Engineer: An arginine in a loop, next to a phenylalanine, is the most distinctive residue of this site on human RNA-binding protein 26 (RBM26). The binder is an antibody Fv, numbered sequentially along each chain.

The target sequence is: TKLELRKVPPELNNISKLNEHFSRFGTLVNLQVAYNGDPEGALIQFATYEEAKKAISSTEAVLNNRFIKVYWHRE

The starting design is: VH: QVQLQESGAGLVKPSETLSLTCGVAGGSFSGYYWSWIRQPPGKGLEWIGEIYHSGSTNYNPSLKSRVTISVDTSKSQFSLKLSSVTAADTAVYYCARHGYSYFPSWGYFDYWGQGTLVTVSS VL: DIQMTQSPSILSASVGDRVTITCRASQSISSWLAWYQQKPGKAPTLVIYDASSLESGVPSRFSGTESGTEFTLTISSLQPDDFATYYCQQYDSYPLTFGQGTKLEIK

Co-folded model of the target and the binder:
Amino acid sequence: TKLELRKVPPELNNISKLNEHFSRFGTLVNLQVAYNGDPEGALIQFATYEEAKKAISSTEAVLNNRFIKVYWHRE
Amino acid sequence: QVQLQESGAGLVKPSETLSLTCGVAGGSFSGYYWSWIRQPPGKGLEWIGEIYHSGSTNYNPSLKSRVTISVDTSKSQFSLKLSSVTAADTAVYYCARHGYSYFPSWGYFDYWGQGTLVTVSS
Amino acid sequence: DIQMTQSPSILSASVGDRVTITCRASQSISSWLAWYQQKPGKAPTLVIYDASSLESGVPSRFSGTESGTEFTLTISSLQPDDFATYYCQQYDSYPLTFGQGTKLEIK
Repeated sequence: TKLELRKVPPELNNISKLNEHFSRFGTLVNLQVAYNGDPEGALIQFATYEEAKKAISSTEAVLNNRFIKVYWHRE
Repeated sequence: QVQLQESGAGLVKPSETLSLTCGVAGGSFSGYYWSWIRQPPGKGLEWIGEIYHSGSTNYNPSLKSRVTISVDTSKSQFSLKLSSVTAADTAVYYCARHGYSYFPSWGYFDYWGQGTLVTVSS
Repeated sequence: DIQMTQSPSILSASVGDRVTITCRASQSISSWLAWYQQKPGKAPTLVIYDASSLESGVPSRFSGTESGTEFTLTISSLQPDDFATYYCQQYDSYPLTFGQGTKLEIK
């Protein structure tokens, strides 16, 4: 249910911006900026797998930046 | 077999606006990013900016204050306006299509127009 | 901005030579790099994408490799049609940037 972002420009890597984009796919239960000490990283957690799958499968550019990388989070 | 063709005035006076249109034929317009790139005579390539068929744009920060890229999907066209030009804006201007592939490989240019020289001169 | 530095600026070679052109990125760009060939008076054409994938229709004598932030275009046996200027381009992040070019000339 967790997605990891990489290469988020630091000026866009904030809770307000990320919530604005990702909340359209479902209910966010966790949102961390600068994830794991990476100022370009973020963690997005949805309430359900289907919401996370909808988000990662979307062709819409995250924050209007198509080079932001979205991955399934690996524990 | 996508074909791109630049059109517009080849001579622009300093301080005025450079305006170009790229017509796209022989393929789908929707679902792709479209770019303008320029090359001053005898010099390298500079990415100006891109537009998605939805109208979303991203510009080179070096030019952002002077650049507008627009799209008309019903005509399969996109355009460039570059305001307040100087002699430094003299270049061959290319339109190009970004490659279509799944994340993350969208950023190379697989089709280019032939280019059009725009000279900025009094 | 990610700077792309090509070397050499000019390379003189003969038909049949094996030539290499290098492009170095100022930071990690993973494999998100393309190579273009440009002949005088013509638009660039795509040769290699994703650092090592050959574009359709490009002869197999062209190849690309990467090591860290260094990318290499190799032509294994130079043909007359290969004399041109070559550019690398990164697409890891905005703005998209090109190397300054390498002119490959006949010796």

Analyst: Every structure and binding effect here is a computational prediction, not a measurement. The starting design has no reliable placement on the target.

Engineer: What does heavy p.His98Leu/light p.Gln27Arg do?

Analyst: It is predicted to be probably harmful. CDR-H3 gains a hydrophobic side chain and CDR-L1 a positive charge, but the placement stays uncertain, so no contacts explain the result.

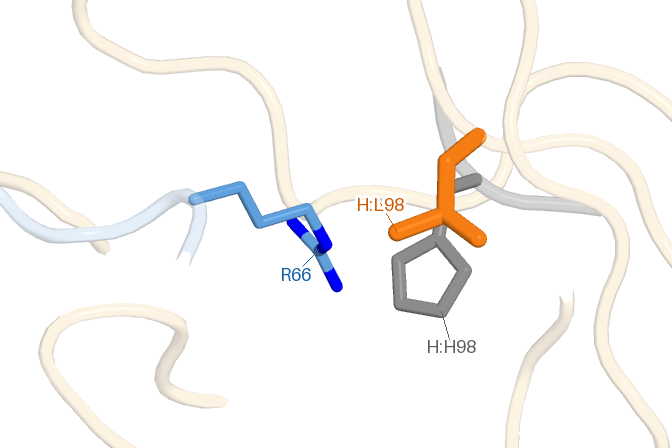
Heavy p.His98Leu is shown with target Arg66, with the old side chain gray, the new one orange and the target blue. Here and below, any dashes link polar atoms that lie close in one sampled model; a bond that most other predictions lack is treated as absent in the text.

Engineer: And heavy p.His98Leu/p.Tyr108Ala/p.Tyr111Ile?

Analyst: This variant probably underperforms the start in silico. Aliphatic side chains replace three rings in CDR-H3, again without a dependable pose to interpret. The starting design stays.

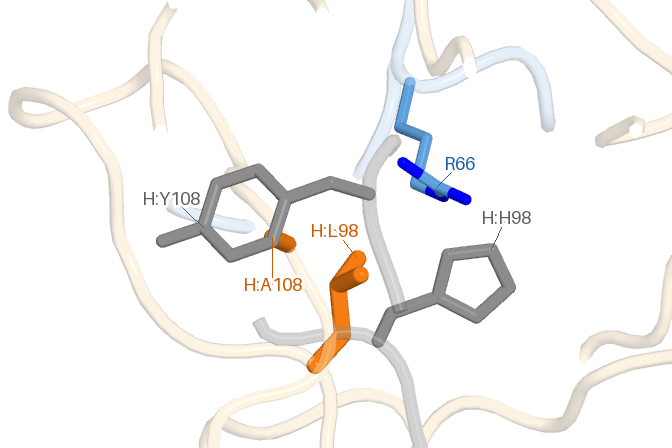
Heavy p.His98Leu/p.Tyr108Ala is shown with target Arg66.

Engineer: What about adding charges with heavy p.Ser54Lys/p.His98Glu/p.Ser105Asp?

Analyst: Predicted binding is about unchanged. A lysine in CDR-H2 and two acids in CDR-H3 leave the pose unresolved, and they are not carried forward.

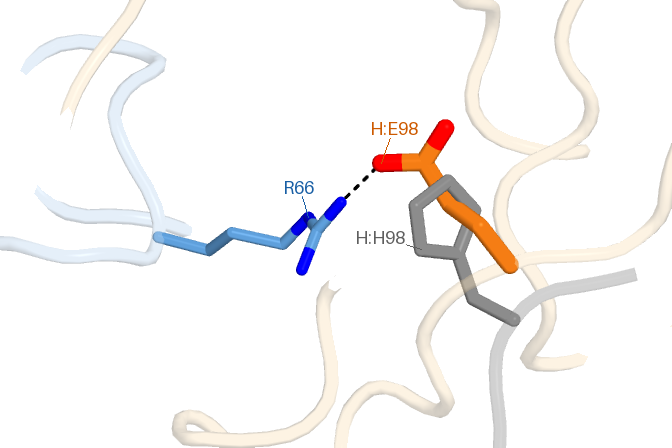
Heavy p.His98Glu is shown with target Arg66.

Engineer: How does heavy p.His98Gly/p.Ser105Asp fare?

Analyst: It is predicted to bind better and becomes the best design so far. A defined pose appears, in which the heavy Gly98 backbone hydrogen-bonds to target Arg66 and heavy Asp105 forms a salt bridge with target Lys69. Removing the histidine may make room for the arginine. The previous variant also had Asp105, so that acid seems insufficient in some settings, but neither substitution is isolated.

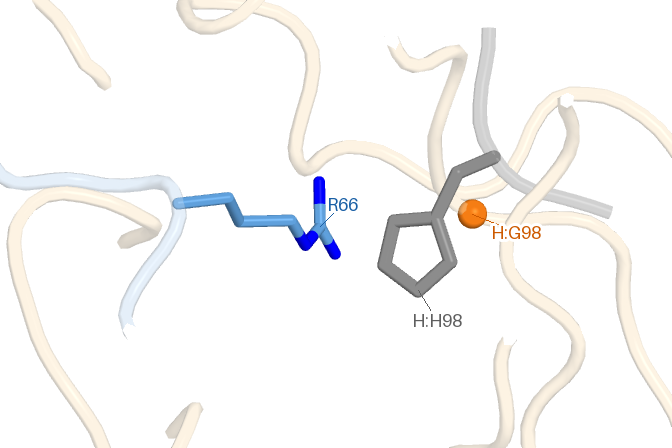
Heavy p.His98Gly is shown with target Arg66.

Engineer: From there, what does heavy p.Gly98Leu/p.Asp105Ser/light p.Ser93Arg give?

Analyst: A predicted loss. Heavy Leu98 only grazes target Arg66, and heavy Ser105 exchanges the salt bridge for a hydrogen bond to that arginine's backbone. In CDR-L3, light Ser93 brushes target Phe67, whereas Arg93 pairs with target Glu40. That apparently fails to offset the heavy-chain changes.

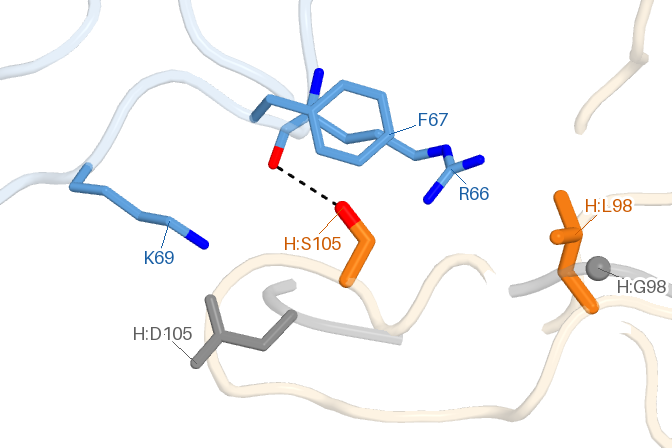
Heavy p.Gly98Leu/p.Asp105Ser is shown with target Arg66, Phe67 and Lys69.

Engineer: And heavy p.Gly98Leu/p.Pro104Gly/p.Asp105Ser?

Analyst: It is predicted to bind far worse. No reliable pose remains to support the bonds of heavy Gly98 and Asp105, or the faint contacts of heavy Pro104 with target Arg66, Phe67 and Lys69. Glycine in place of proline may also loosen the loop.

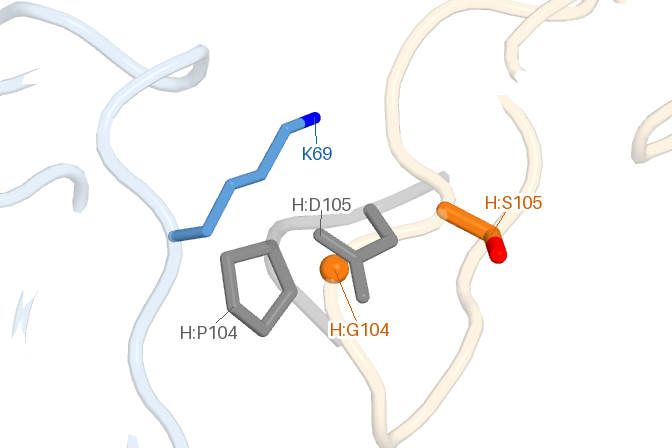
Heavy p.Pro104Gly/p.Asp105Ser is shown with target Lys69, with the old binder laid onto the new pose.

Engineer: What about heavy p.Gly98Leu/p.Asp105Ser/light p.Tyr94Trp?

Analyst: The predicted loss is large, and the pose again becomes uncertain. Light Tyr94 rests against target Asn65 and Phe67, where tryptophan might be too bulky, but its effect cannot be separated from the heavy-chain pair.

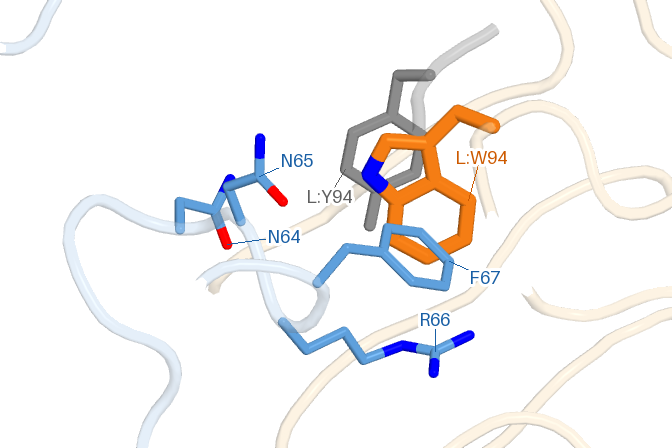
Light p.Tyr94Trp is shown with target Asn64, Asn65, Arg66 and Phe67.

Engineer: And heavy p.Gly98Leu/p.Phe103Leu/p.Asp105Ser?

Analyst: This is predicted to weaken binding greatly, leaving no settled pose. Heavy Phe103 has no lasting contact to lose, so suspicion falls on the recurring pair at heavy 98 and 105. Among these four variants, only the one with light Arg93 keeps a pose, hinting that its salt bridge helps.

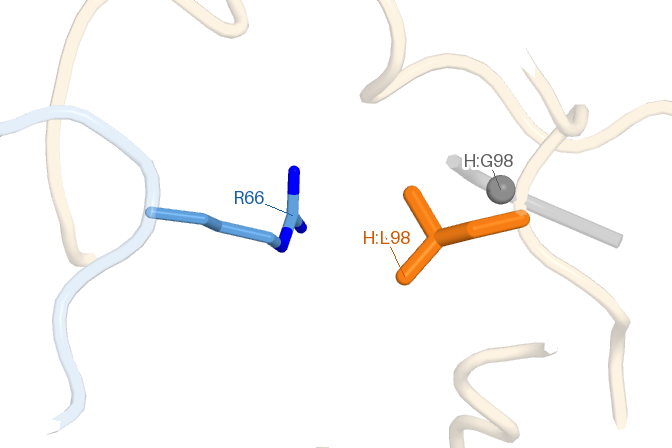
Heavy p.Gly98Leu is shown with target Arg66.

Engineer: With heavy Gly98 and Asp105 still in place, what does heavy p.Phe103Tyr/p.Pro104Thr/p.Trp106Thr/light p.Ser30Asp/p.Ser93Arg do?

Analyst: It outperforms the best design so far in silico and replaces it. Light Asp30 in CDR-L1 forms a salt bridge with target Lys7, where serine has no steady contact. Light Asp92 settles against the same lysine, and light Arg93 pairs with target Glu40.

Heavy Tyr103 and Thr104 make no lasting contact, while heavy 98 and 106 lose their backbone hydrogen bonds to target Arg66. Charge matching by the light chain is thus a plausible cause, though five substitutions arrive together.

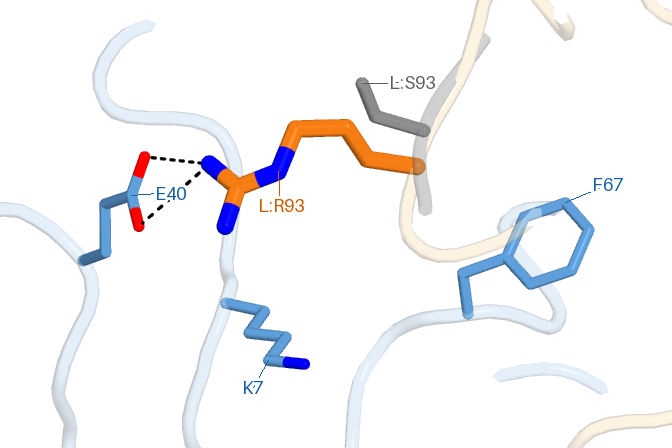
Light p.Ser93Arg is shown with target Lys7, Glu40 and Phe67.

Engineer: How about heavy p.Gly31Asn/p.Gly98Ser?

Analyst: It is predicted to be harmless but no better, and is not kept. Heavy 31 in CDR-H1 stays out of contact. The heavy Ser98 hydroxyl and Gly99 backbone hydrogen-bond to target Arg66, and heavy Tyr100 engages target Thr59, yet these additions bring no clear advantage.

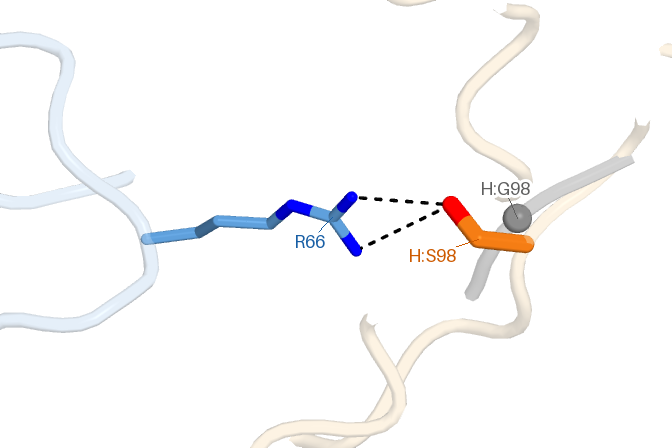
Heavy p.Gly98Ser is shown with target Arg66.

Engineer: What do the larger rings of heavy p.Ser101Phe/p.Tyr108Trp do?

Analyst: Predicted binding hardly moves, so neither is retained. Heavy Phe101 lies along target Ser58 through Ala61, where serine only skims Thr59, and heavy 108 has no steady contact with either ring. The contacts do not explain why broader packing earns nothing.

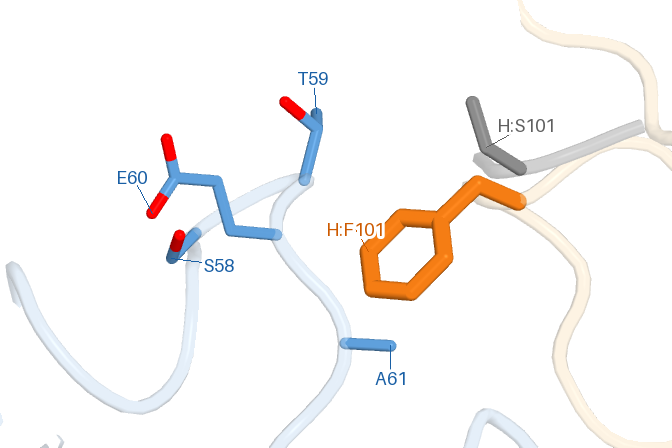
Heavy p.Ser101Phe is shown with target Ser58, Thr59, Glu60 and Ala61.

Engineer: And heavy p.Gly98Ser alone?

Analyst: It is neutral in silico, so glycine stays. Serine adds a hydrogen bond to target Arg66, but the salt bridges from heavy Asp105 to target Lys69 and from light Asp30 to target Lys7 disappear. These changes may cancel out.

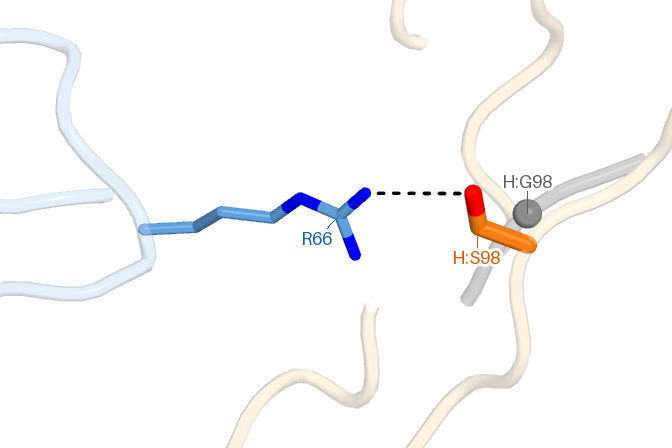
Heavy p.Gly98Ser is shown with target Arg66.

Engineer: What comes of heavy p.Gly31Arg/p.Gly99Pro/p.Tyr100Phe/light p.Asp50Lys?

Analyst: The set is predicted to strengthen binding and is carried forward. The pose shifts, and two previously unengaged positions make contact: heavy Arg31 leans on target Thr59, and heavy Phe100 on target Glu60, Ala61 and Arg66. Heavy 99 still only grazes that arginine, and light 50 in CDR-L2 remains out of contact.

Heavy Tyr52 and Asn58 gain hydrogen bonds to the target's Thr59 backbone and Asn64 respectively, and heavy Tyr102 meets target Ile56. The salt bridges to target Lys7 and Lys69 are lost. A closer fit may outweigh them, but no single substitution can take the credit.

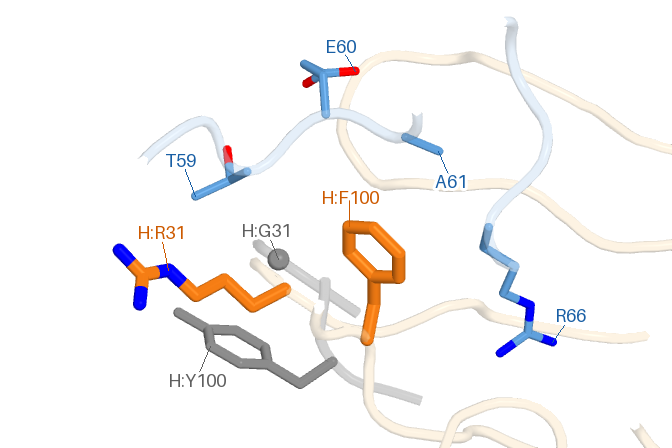
Heavy p.Gly31Arg/p.Tyr100Phe is shown with target Thr59, Glu60, Ala61 and Arg66, with the old binder laid onto the new pose.

Engineer: And heavy p.Gly98Ser/p.Ser101Tyr/p.Tyr102Ser/p.Tyr108Trp?

Analyst: A large predicted gain makes this the best design so far. Beforehand, heavy Tyr102 sits against target Ile56, Glu60, Val62 and Val70 and hydrogen-bonds to the Glu60 backbone. Serine gives this up, but heavy Tyr103 leaves target Tyr71 and takes over the Ile56 and Glu60 contacts, including the hydrogen bond. Tyrosine suits a hydrophobic patch with an exposed backbone group, and may reach it more comfortably from position 103.

Heavy Ser98 also bonds to target Arg66, while heavy Tyr101 and Trp108 make no steady contact. Ser98 alone is neutral in the earlier design, so the gain belongs to the set.

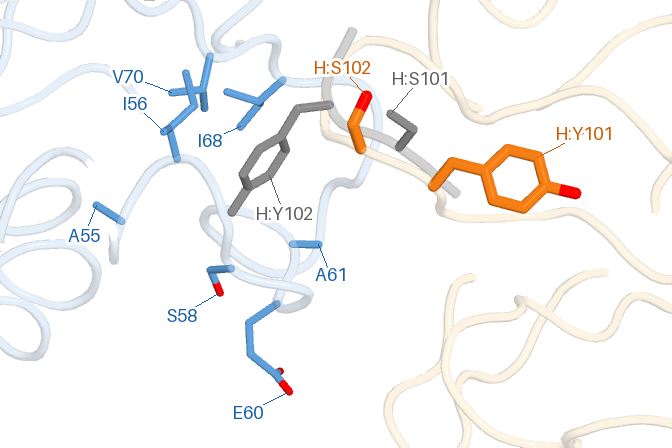
Heavy p.Ser101Tyr/p.Tyr102Ser is shown with target residues including Ile56, Glu60, Ala61 and Val70.

Engineer: What does heavy p.Arg31Asn/p.Phe100Tyr do?

Analyst: It is predicted to be harmful and is dropped. Heavy Asn31 keeps the contact with target Thr59 and adds a hydrogen bond. However, heavy Tyr100 lacks phenylalanine's contact with target Glu60, and heavy Tyr103 comes off target Ala61. The extra hydroxyl may disturb how the two rings fit.

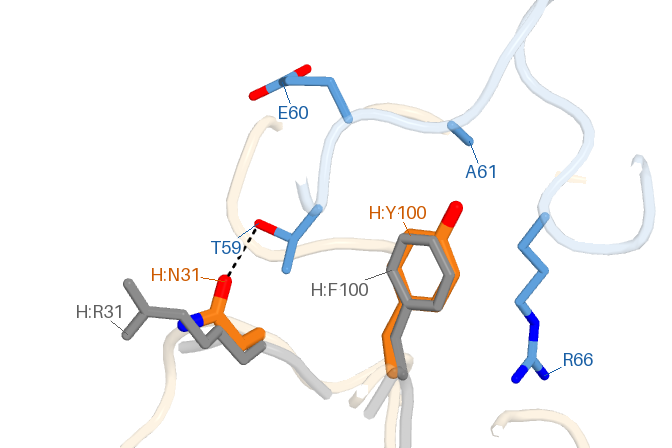
Heavy p.Arg31Asn/p.Phe100Tyr is shown with target Thr59, Glu60, Ala61 and Arg66.

Engineer: And heavy p.Arg31Asn/light p.Ser31Tyr?

Analyst: This variant is predicted to bind about equally well and is not adopted. Heavy Asn31 again touches and hydrogen-bonds to target Thr59, while light 31 stays unengaged. That points to heavy Tyr100 as the likelier cause of the previous loss.

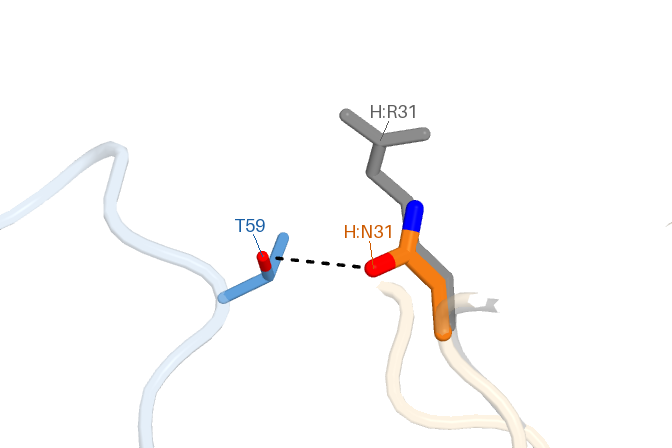
Heavy p.Arg31Asn is shown with target Thr59.

Engineer: What about heavy p.Arg31Lys?

Analyst: It is predicted to be harmless, with no gain, so arginine stays. Both long, basic side chains lie against target Thr59, suggesting that this contact does not need the guanidinium group.

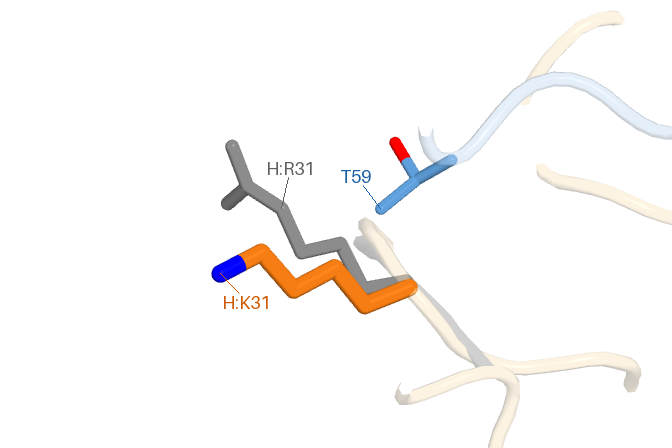
Heavy p.Arg31Lys is shown with target Thr59.

Engineer: Which design is best overall?

Analyst: The variant that adds heavy p.Gly98Ser/p.Ser101Tyr/p.Tyr102Ser/p.Tyr108Trp to the three sets kept before it. It is predicted to bind far better than the start, with a confidently modelled interface.

Its sequence is: VH: QVQLQESGAGLVKPSETLSLTCGVAGGSFSRYYWSWIRQPPGKGLEWIGEIYHSGSTNYNPSLKSRVTISVDTSKSQFSLKLSSVTAADTAVYYCARSPFYSYTDTGWFDYWGQGTLVTVSS VL: DIQMTQSPSILSASVGDRVTITCRASQSIDSWLAWYQQKPGKAPTLVIYKASSLESGVPSRFSGTESGTEFTLTISSLQPDDFATYYCQQYDRYPLTFGQGTKLEIK

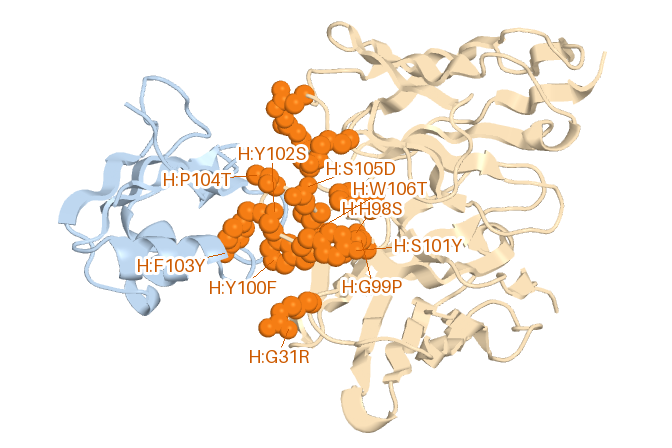
The whole complex is shown with the target pale blue, the binder pale orange and the side chains that differ from the start as orange spheres.

Engineer: So what does this target want from a binder?

Analyst: The predictions favor surrounding target Arg66 with an acid at heavy Glu50, hydrogen-bond partners at heavy Ser98 and Thr106, and rings at heavy Tyr33 and Phe100. Target Phe67 takes aromatic and hydrophobic neighbors, light Tyr91, Tyr94 and Leu96. Several of these positions never vary, so their roles rest on modelled contacts alone.

They also favor a tyrosine at heavy 103 over target Ile56, Val62 and Val70, acids at light 30 and 92 for target Lys7, and arginine at light 93 for target Glu40. Heavy 31 appears to accept arginine, lysine or asparagine.

Heavy 98 fares best when small, as glycine or serine. The predictions argue against leucine there combined with the loss of heavy Asp105, and probably against tyrosine at heavy 100 once that ring lies against the target.